Editing a nanobody against a bacterial acetyltransferase

The target is 2,3,4,5-tetrahydropyridine-2,6-dicarboxylate N-acetyltransferase from Bacillota.

Target sequence: MIRKFERYIPDIDKSCFVVDNAEVIGKVKLCKNVNIWFGAVLRGDVSNIYVGKGSNIQDNCTVHTGEKSPAEIGEYVTVGHNAVIHGAKIGDNSLIGMGSIILDNAEIGSESIIGAGSLVTKNKKIPSGVLCMGSPAKVIRKLTLEEKKSLRRSAEDYIERAKNYSEY

Starting nanobody, numbered sequentially like the target: EVQLVESGGGLVQPGGSLTLSCAASGSGEILWFMAWYRQAPGKKRELVAGILDDGTPFYMDSVKGRFTISRDNAKNSVYLQMNSLRAEDTAVYYCAATTLRDLDYEYWGQGTLVTVSS

This is the structural model for those sequences.
Amino acid sequence: MIRKFERYIPDIDKSCFVVDNAEVIGKVKLCKNVNIWFGAVLRGDVSNIYVGKGSNIQDNCTVHTGEKSPAEIGEYVTVGHNAVIHGAKIGDNSLIGMGSIILDNAEIGSESIIGAGSLVTKNKKIPSGVLCMGSPAKVIRKLTLEEKKSLRRSAEDYIERAKNYSEY
Amino acid sequence: EVQLVESGGGLVQPGGSLTLSCAASGSGEILWFMAWYRQAPGKKRELVAGILDDGTPFYMDSVKGRFTISRDNAKNSVYLQMNSLRAEDTAVYYCAATTLRDLDYEYWGQGTLVTVSS
Repeated sequence: MIRKFERYIPDIDKSCFVVDNAEVIGKVKLCKNVNIWFGAVLRGDVSNIYVGKGSNIQDNCTVHTGEKSPAEIGEYVTVGHNAVIHGAKIGDNSLIGMGSIILDNAEIGSESIIGAGSLVTKNKKIPSGVLCMGSPAKVIRKLTLEEKKSLRRSAEDYIERAKNYSEY
Repeated sequence: EVQLVESGGGLVQPGGSLTLSCAASGSGEILWFMAWYRQAPGKKRELVAGILDDGTPFYMDSVKGRFTISRDNAKNSVYLQMNSLRAEDTAVYYCAATTLRDLDYEYWGQGTLVTVSS
């Protein structure tokens, strides 16, 4: 369901895939080829939610915000199943592993991996190009070129998967 | 398709040692990341240690210096050597793995029980 909140209507590019049982509410912008999967909730009733082109928000994810902590998801980002993005900034081509929680004013650098089940605490700044894991999350090492290529491939695969669902 | 089978759990006295093994099958590729998690009664499952395909290990502070993770890429197997075991290490230990081709998904084993008791 796509719903307004007060005078704010979600701004959704016509190329986006938004499944029927996802909830997209209020102050939300979805750029070209964004795909939002089953049971995801993007609730823009406090500050803004922005999702850059080619990004995916997978099954049962929650995106919400605080008054001084908008959510800003970059281009070609993968947000894995059941992740929580609360008022954080996610750099381009990064991957948020399933079940991870990213809290207010955290910043994830571009081309980075947050491993499954991780907790990135408020105000944490994760560099670009790293693998980060744990609760609380710690930088493990830099990513290889091949690992970085897999990040973009993940996002592109989801764009193609969304096309297949749309043809039903 | 990837299946993970843990072994090596059992009863051990405080200060003792135990080695856990996890064998993966059903993958045509080397698993990118392999890890051990544990879940004690009434607690959330927590990461214990992980190891990447290049052999880079990672340990949580609670086990650093006592546990050693290693892997055999030819067998797609991961091992956890647990030394200086304490009562608080009692848990079901789970093997987990991620492929580079499917970074947003994690495979899980059924678990093996470790009991540290006098």

All structures and binding effects here are predicted by computation, not measured.

Q: The binder's Trp32, in CDR1, lies against target Ile113, Leu131 and Glu147, and hydrogen-bonds to the glutamate. What is the predicted effect of Trp32 to Lys on binding?

A: Negative, and strongly so, with no reliable placement on the target. Lysine could pair with glutamate, but probably cannot replace the broad ring covering the hydrophobic residues.

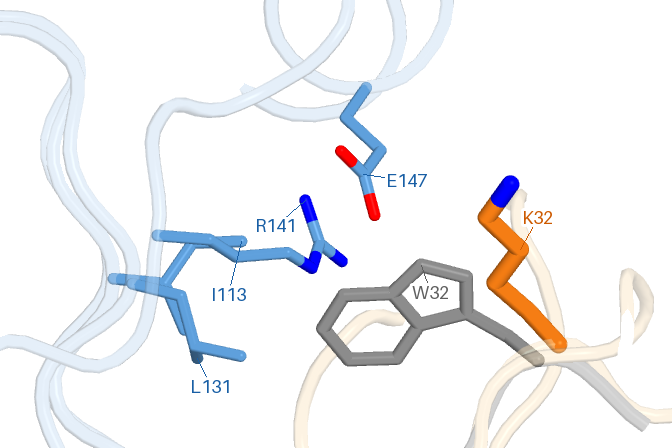
Trp32 to Lys, with the old side chain gray, the new one orange, and target Ile113, Leu131, Arg141 and Glu147 blue. Here and below, any dashes link polar atoms that lie close in one sampled model; the text follows the consensus of the predictions, so the two can differ.

Q: Leu52, in CDR2, rests on target Leu131 and Arg141. Does Leu52 to Ser affect binding?

A: It seems to: predicted binding weakens sharply, and the binder's position becomes uncertain. Small, polar serine likely leaves the target's leucine uncovered.

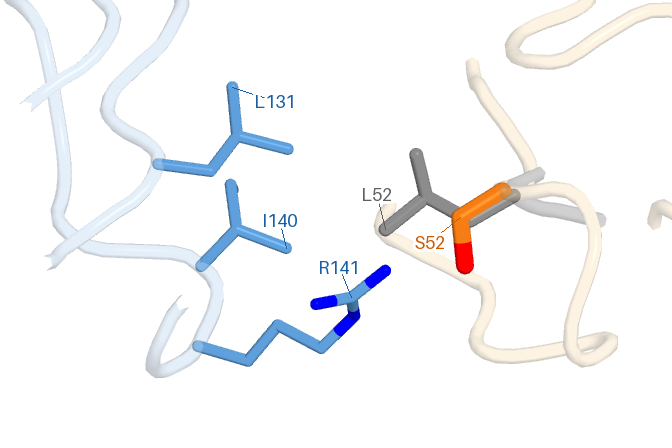
Leu52 to Ser, overlaid on the earlier pose, beside target Leu131, Ile140 and Arg141.

Q: Asp53 sits near the like charge of target Glu147, while Thr98, in CDR3, makes no lasting contact. Can Asp53 to Ser with Thr98 to Asp out-bind the running best?

A: No, it is predicted to fall far short, with no dependable complex. The old contacts do not explain why.

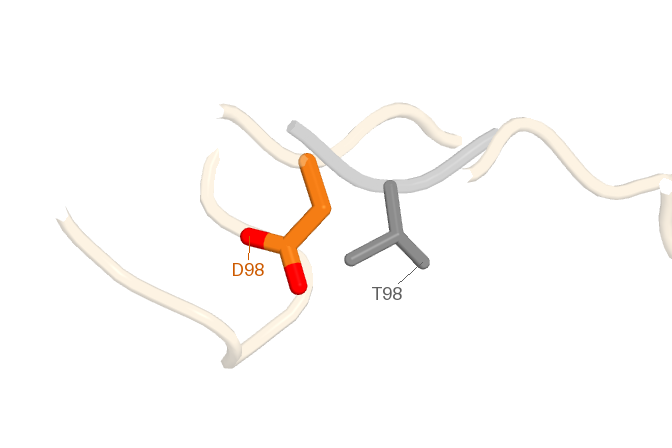
Thr98 to Asp, with no target residue near enough to draw.

Q: Leu52 meets target Leu131 and Arg141, and Asp53 neighbors target Glu147. Is Leu52 to Gln with Asp53 to Lys a gain or a loss?

A: Seemingly a large loss, as the prediction finds no convincing fit. Any benefit from reversing the charge may be outweighed by again making position 52 polar.

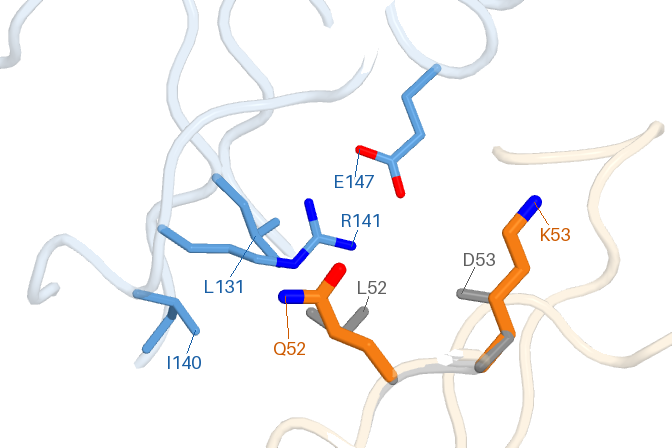
Leu52 to Gln and Asp53 to Lys, overlaid on the earlier pose, with target Leu131, Ile140, Arg141 and Glu147.

Q: Leu103, in CDR3, touches target Leu95 and Ser150. What is the effect of Leu103 to Glu, together with Asp53 to Asn near target Glu147?

A: Very negative in the prediction, which leaves the binding arrangement unresolved. Placing a charge against the target's leucine is a plausible cost, though either edit could contribute.

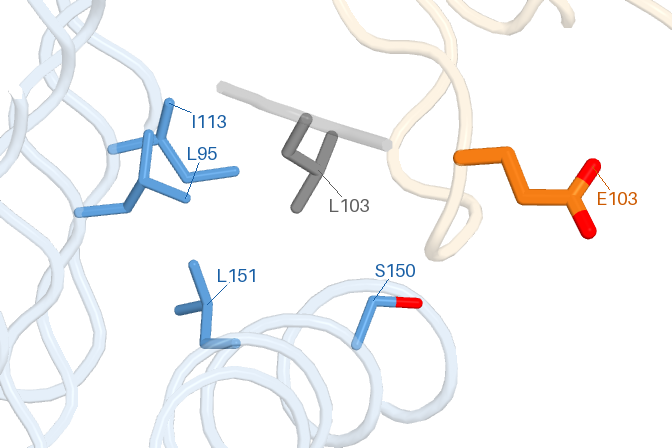
Leu103 to Glu, overlaid on the earlier pose, among target Leu95, Ile113, Ser150 and Leu151.

Q: Phe33 leans on target Met133, and Leu100 on target Glu147 and Ser150 in a helix. Does Phe33 to Leu with Leu100 to Thr change binding?

A: Apparently so: modelled binding is much weaker, with no trustworthy pose. Both side chains shrink, which may loosen both patches.

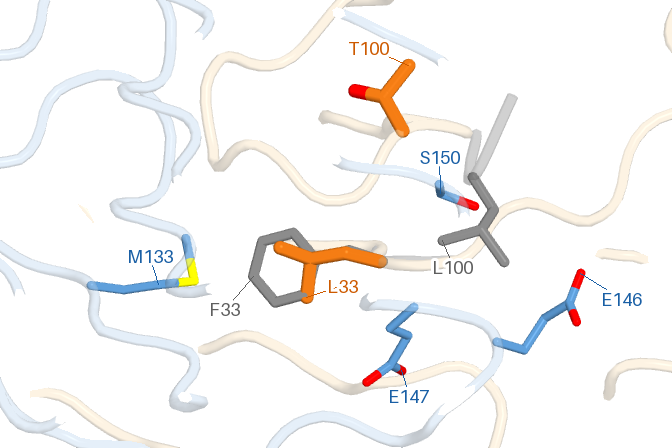
Phe33 to Leu and Leu100 to Thr, overlaid on the earlier pose, with target Met133, Glu146, Glu147 and Ser150.

Q: Asp104, in CDR3, hydrogen-bonds to target Gln58 and Tyr158 and presses against Gln58 and Thr78. Can Asp104 to Pro beat the running best?

A: Yes, it is predicted to, and it replaces the starting design as the running best. Proline gives up those hydrogen bonds and nestles against target Thr78, Gly80 and Leu95. Binder Met60 reaches target Gly134, while Phe58 leaves target Lys138 and Leu103 leaves target Leu95 and Ser150. A compact nonpolar ring may suit these target loops better than a charge that must shed water, and may also stiffen CDR3.

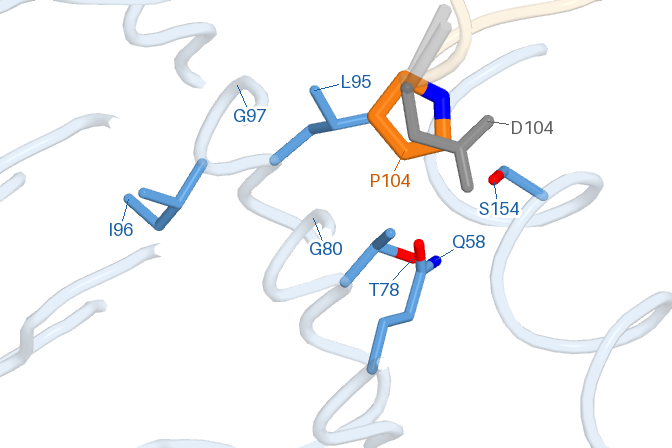
Asp104 to Pro, with target residues including Gln58, Thr78, Gly80 and Leu95.

Q: Asp53 remains near target Glu147, and Tyr105 grazes target Met98. Is Asp53 to Gln with Tyr105 to Leu a gain or a loss?

A: Seemingly neither; the prediction is a wash, and neither edit is kept. Gln53 has no stable contact, and Leu105 only brushes target His81 and Met98. The charge repulsion at position 53 may therefore cost little.

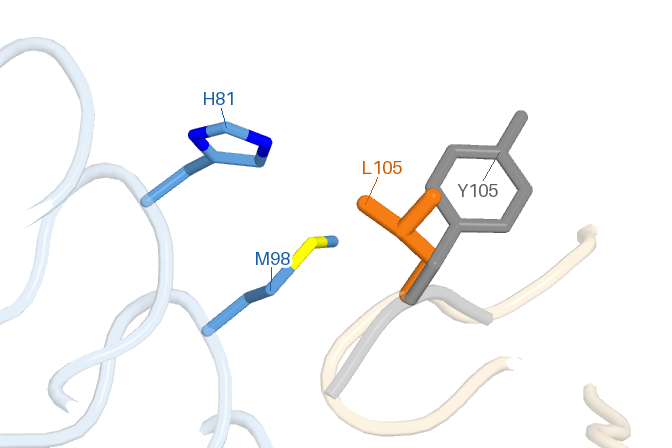
Tyr105 to Leu, beside target His81 and Met98.

Q: Leu100 now rests on target Glu147, and Tyr105 still skims target Met98. What does Leu100 to Val with Tyr105 to Gly do to binding?

A: The computed effect is strongly negative, and no clear pose emerges. Valine may not reach the target helix, or glycine may make CDR3 too flexible.

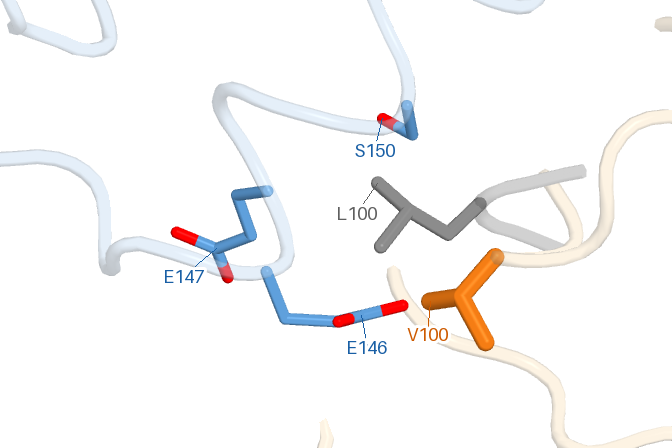
Leu100 to Val, overlaid on the earlier pose, near target Glu146, Glu147 and Ser150.

Q: Thr56, in CDR2, just reaches target Arg141, and Glu106, in CDR3, grazes target Met98 and Ala116. Does Thr56 to Gln with Glu106 to Met affect binding?

A: It seems to: predicted binding improves, and both edits join the running best. Gln56 lightly touches target Ile140 and Arg141, and Met106 keeps the glutamate's faint contacts. Leu103 regains target Leu95, while Asp54 loses its salt bridge to target Arg141. Methionine plausibly suits its nonpolar neighbors better, but neither edit can be credited alone.

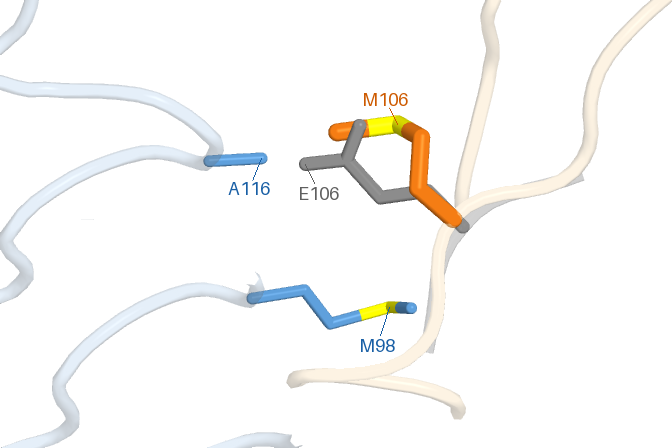
Glu106 to Met, beside target Met98 and Ala116.

Q: Phe33 touches target Met133, and Phe58 lies across target Met133 and Ile140. Can Phe33 to Tyr with Phe58 to Tyr out-bind the running best?

A: No, it falls short in the prediction. Both rings keep their partners, although Leu103 slips off target Leu95. An added hydroxyl may be awkward to bury, but the contacts give no clear explanation.

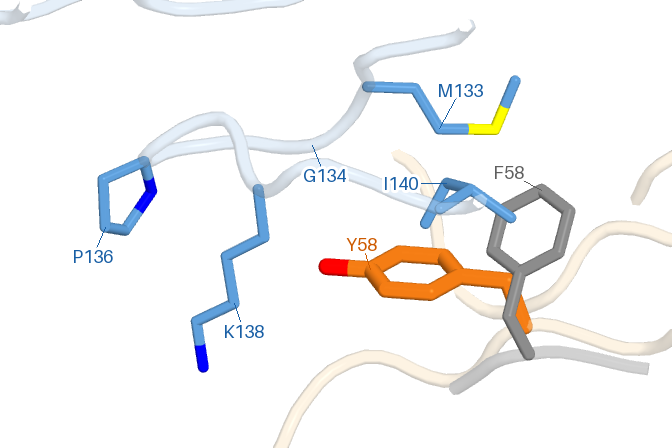
Phe58 to Tyr, with target Met133, Gly134, Pro136, Lys138 and Ile140.

Q: Trp32 covers target Ile113, Leu131 and Glu147, and Pro104 fits against target Gln58, Thr78, Gly80 and Leu95. Would you call Trp32 to Val with Pro104 to Ile a gain or a loss?

A: A large predicted loss, without a credible complex. Both replacements are hydrophobic, which suggests that size or shape also matters at one or both sites.

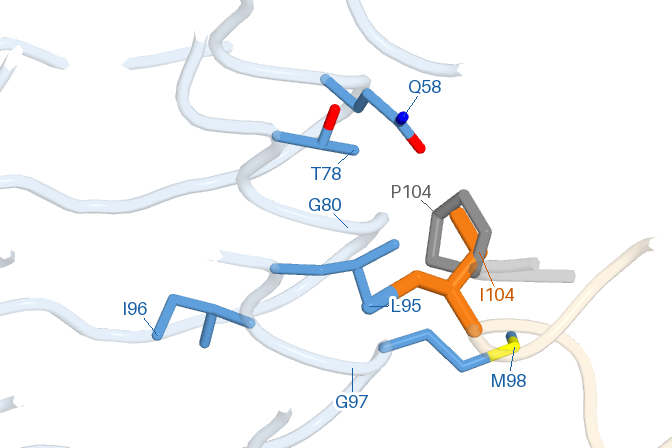
Pro104 to Ile, with target residues including Gln58, Thr78, Gly80 and Leu95.

Q: With Pro104 still against target Gln58, Thr78, Gly80 and Leu95, what is the effect of Pro104 to Asp alone?

A: Negative, as modelled, so proline stays. Aspartate recovers its hydrogen bonds to target Gln58 and Tyr158 and touches Thr78. Leu103 trades target Leu95 for Ser150 and loses a backbone hydrogen bond to target Ser154. Packing and loop shape again seem worth more here than aspartate's hydrogen bonds.

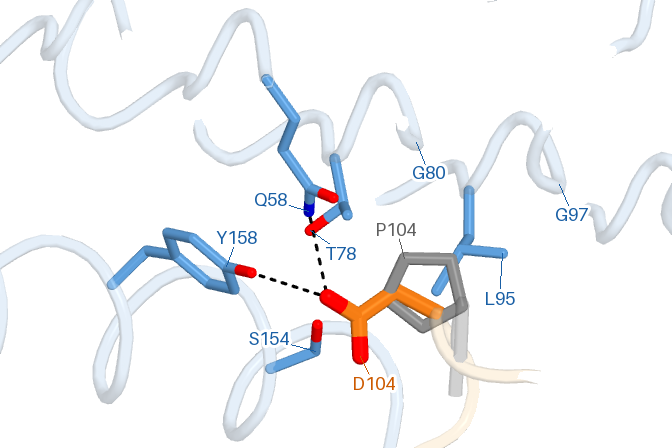
Pro104 to Asp, with target residues including Gln58, Thr78, Leu95, Ser154 and Tyr158.

Q: Phe58 spans target Met133 and Ile140, and Tyr105 brushes target Met98. Does Phe58 to Ile with Tyr105 to Val alter binding?

A: It doesn't appear to: predicted binding is about level, and the running best stands. Both new residues keep the old contacts, though Leu103 loses target Leu95. Neither position seems to require an aromatic ring.

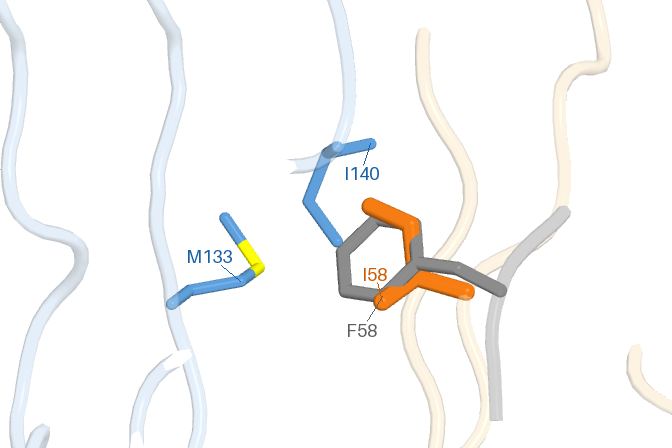
Phe58 to Ile, beside target Met133 and Ile140.

Q: Leu103 touches target Leu95 and makes a backbone hydrogen bond to target Ser154. Can Leu103 to Gly, with Phe58 to Leu over target Met133 and Ile140, surpass the running best?

A: No, it is computed to fall far short and cannot be placed reliably. Since position 58 seemed to tolerate isoleucine, the likelier cause is glycine, which removes a side chain and may loosen CDR3.

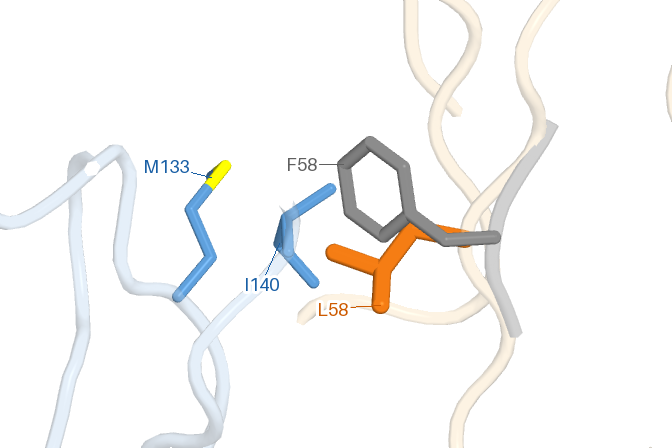
Phe58 to Leu, overlaid on the earlier pose, with target Met133 and Ile140.

Q: Pro57 has no consistent partner, while Phe58 sits on target Met133 and Ile140. Is Pro57 to Thr with Phe58 to Tyr a gain or a loss?

A: Seemingly a gain in predicted binding, and both edits are kept. Thr57 still lacks a steady contact, while Tyr58 adds target Gly134. Framework Tyr37 settles against target Ala116. Target Arg141 loses the binder's Leu52 but gains packing from Gln56 and its old salt bridge with Asp54. Tyr58 also appeared in a losing variant, so perhaps Tyr33 did the harm there, or replacing Pro57 lets CDR2 adjust here.

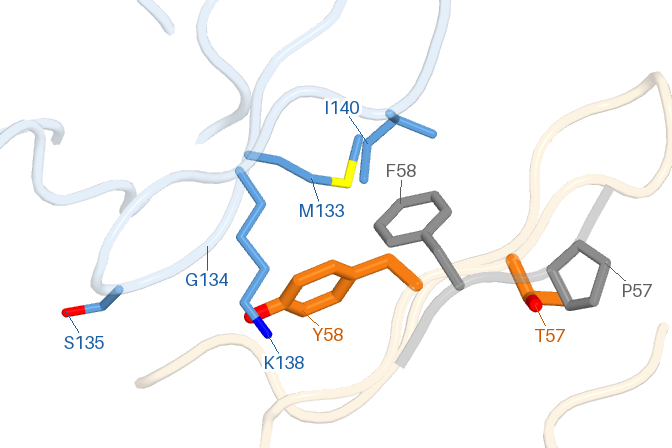
Pro57 to Thr and Phe58 to Tyr, with target Met133, Gly134, Ser135, Lys138 and Ile140.

This last variant is the best overall, with a confidently modelled interface and far better predicted binding than the start. It carries Thr56 to Gln, Pro57 to Thr, Phe58 to Tyr, Asp104 to Pro and Glu106 to Met.

Final sequence: EVQLVESGGGLVQPGGSLTLSCAASGSGEILWFMAWYRQAPGKKRELVAGILDDGQTYYMDSVKGRFTISRDNAKNSVYLQMNSLRAEDTAVYYCAATTLRDLPYMYWGQGTLVTVSS

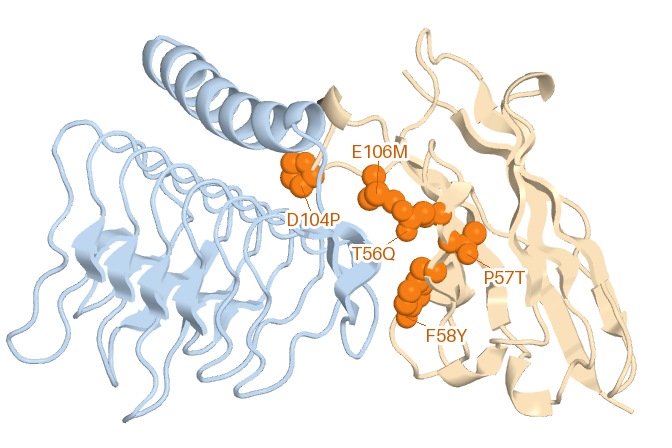
The final complex, with the target pale blue, the binder pale orange and the changed side chains as orange spheres.

The predictions favor a binder that covers the target's hydrophobic strand residues: a large aromatic at position 32 over Ile113 and Leu131, leucine at 52 against Leu131, and phenylalanine at 33 and a bulky residue at 58 around Met133. Tyr58 does best in company with Thr57. In CDR3, they favor Pro104 against the target's loops and leucines at 100 and 103 along its helix, plus Met106, tested together with Gln56. Binder Asp54 and Asp61 supply salt bridges to target Arg141 and Lys138, though neither was edited.

The predictions disfavor smaller or polar replacements at 32 and 52, and aspartate at 104 despite its hydrogen bonds. Less certainly, because the edits came in pairs, they also argue against changing Phe33, shortening Leu100, placing a charge at 103, or putting glycine at 103 or 105.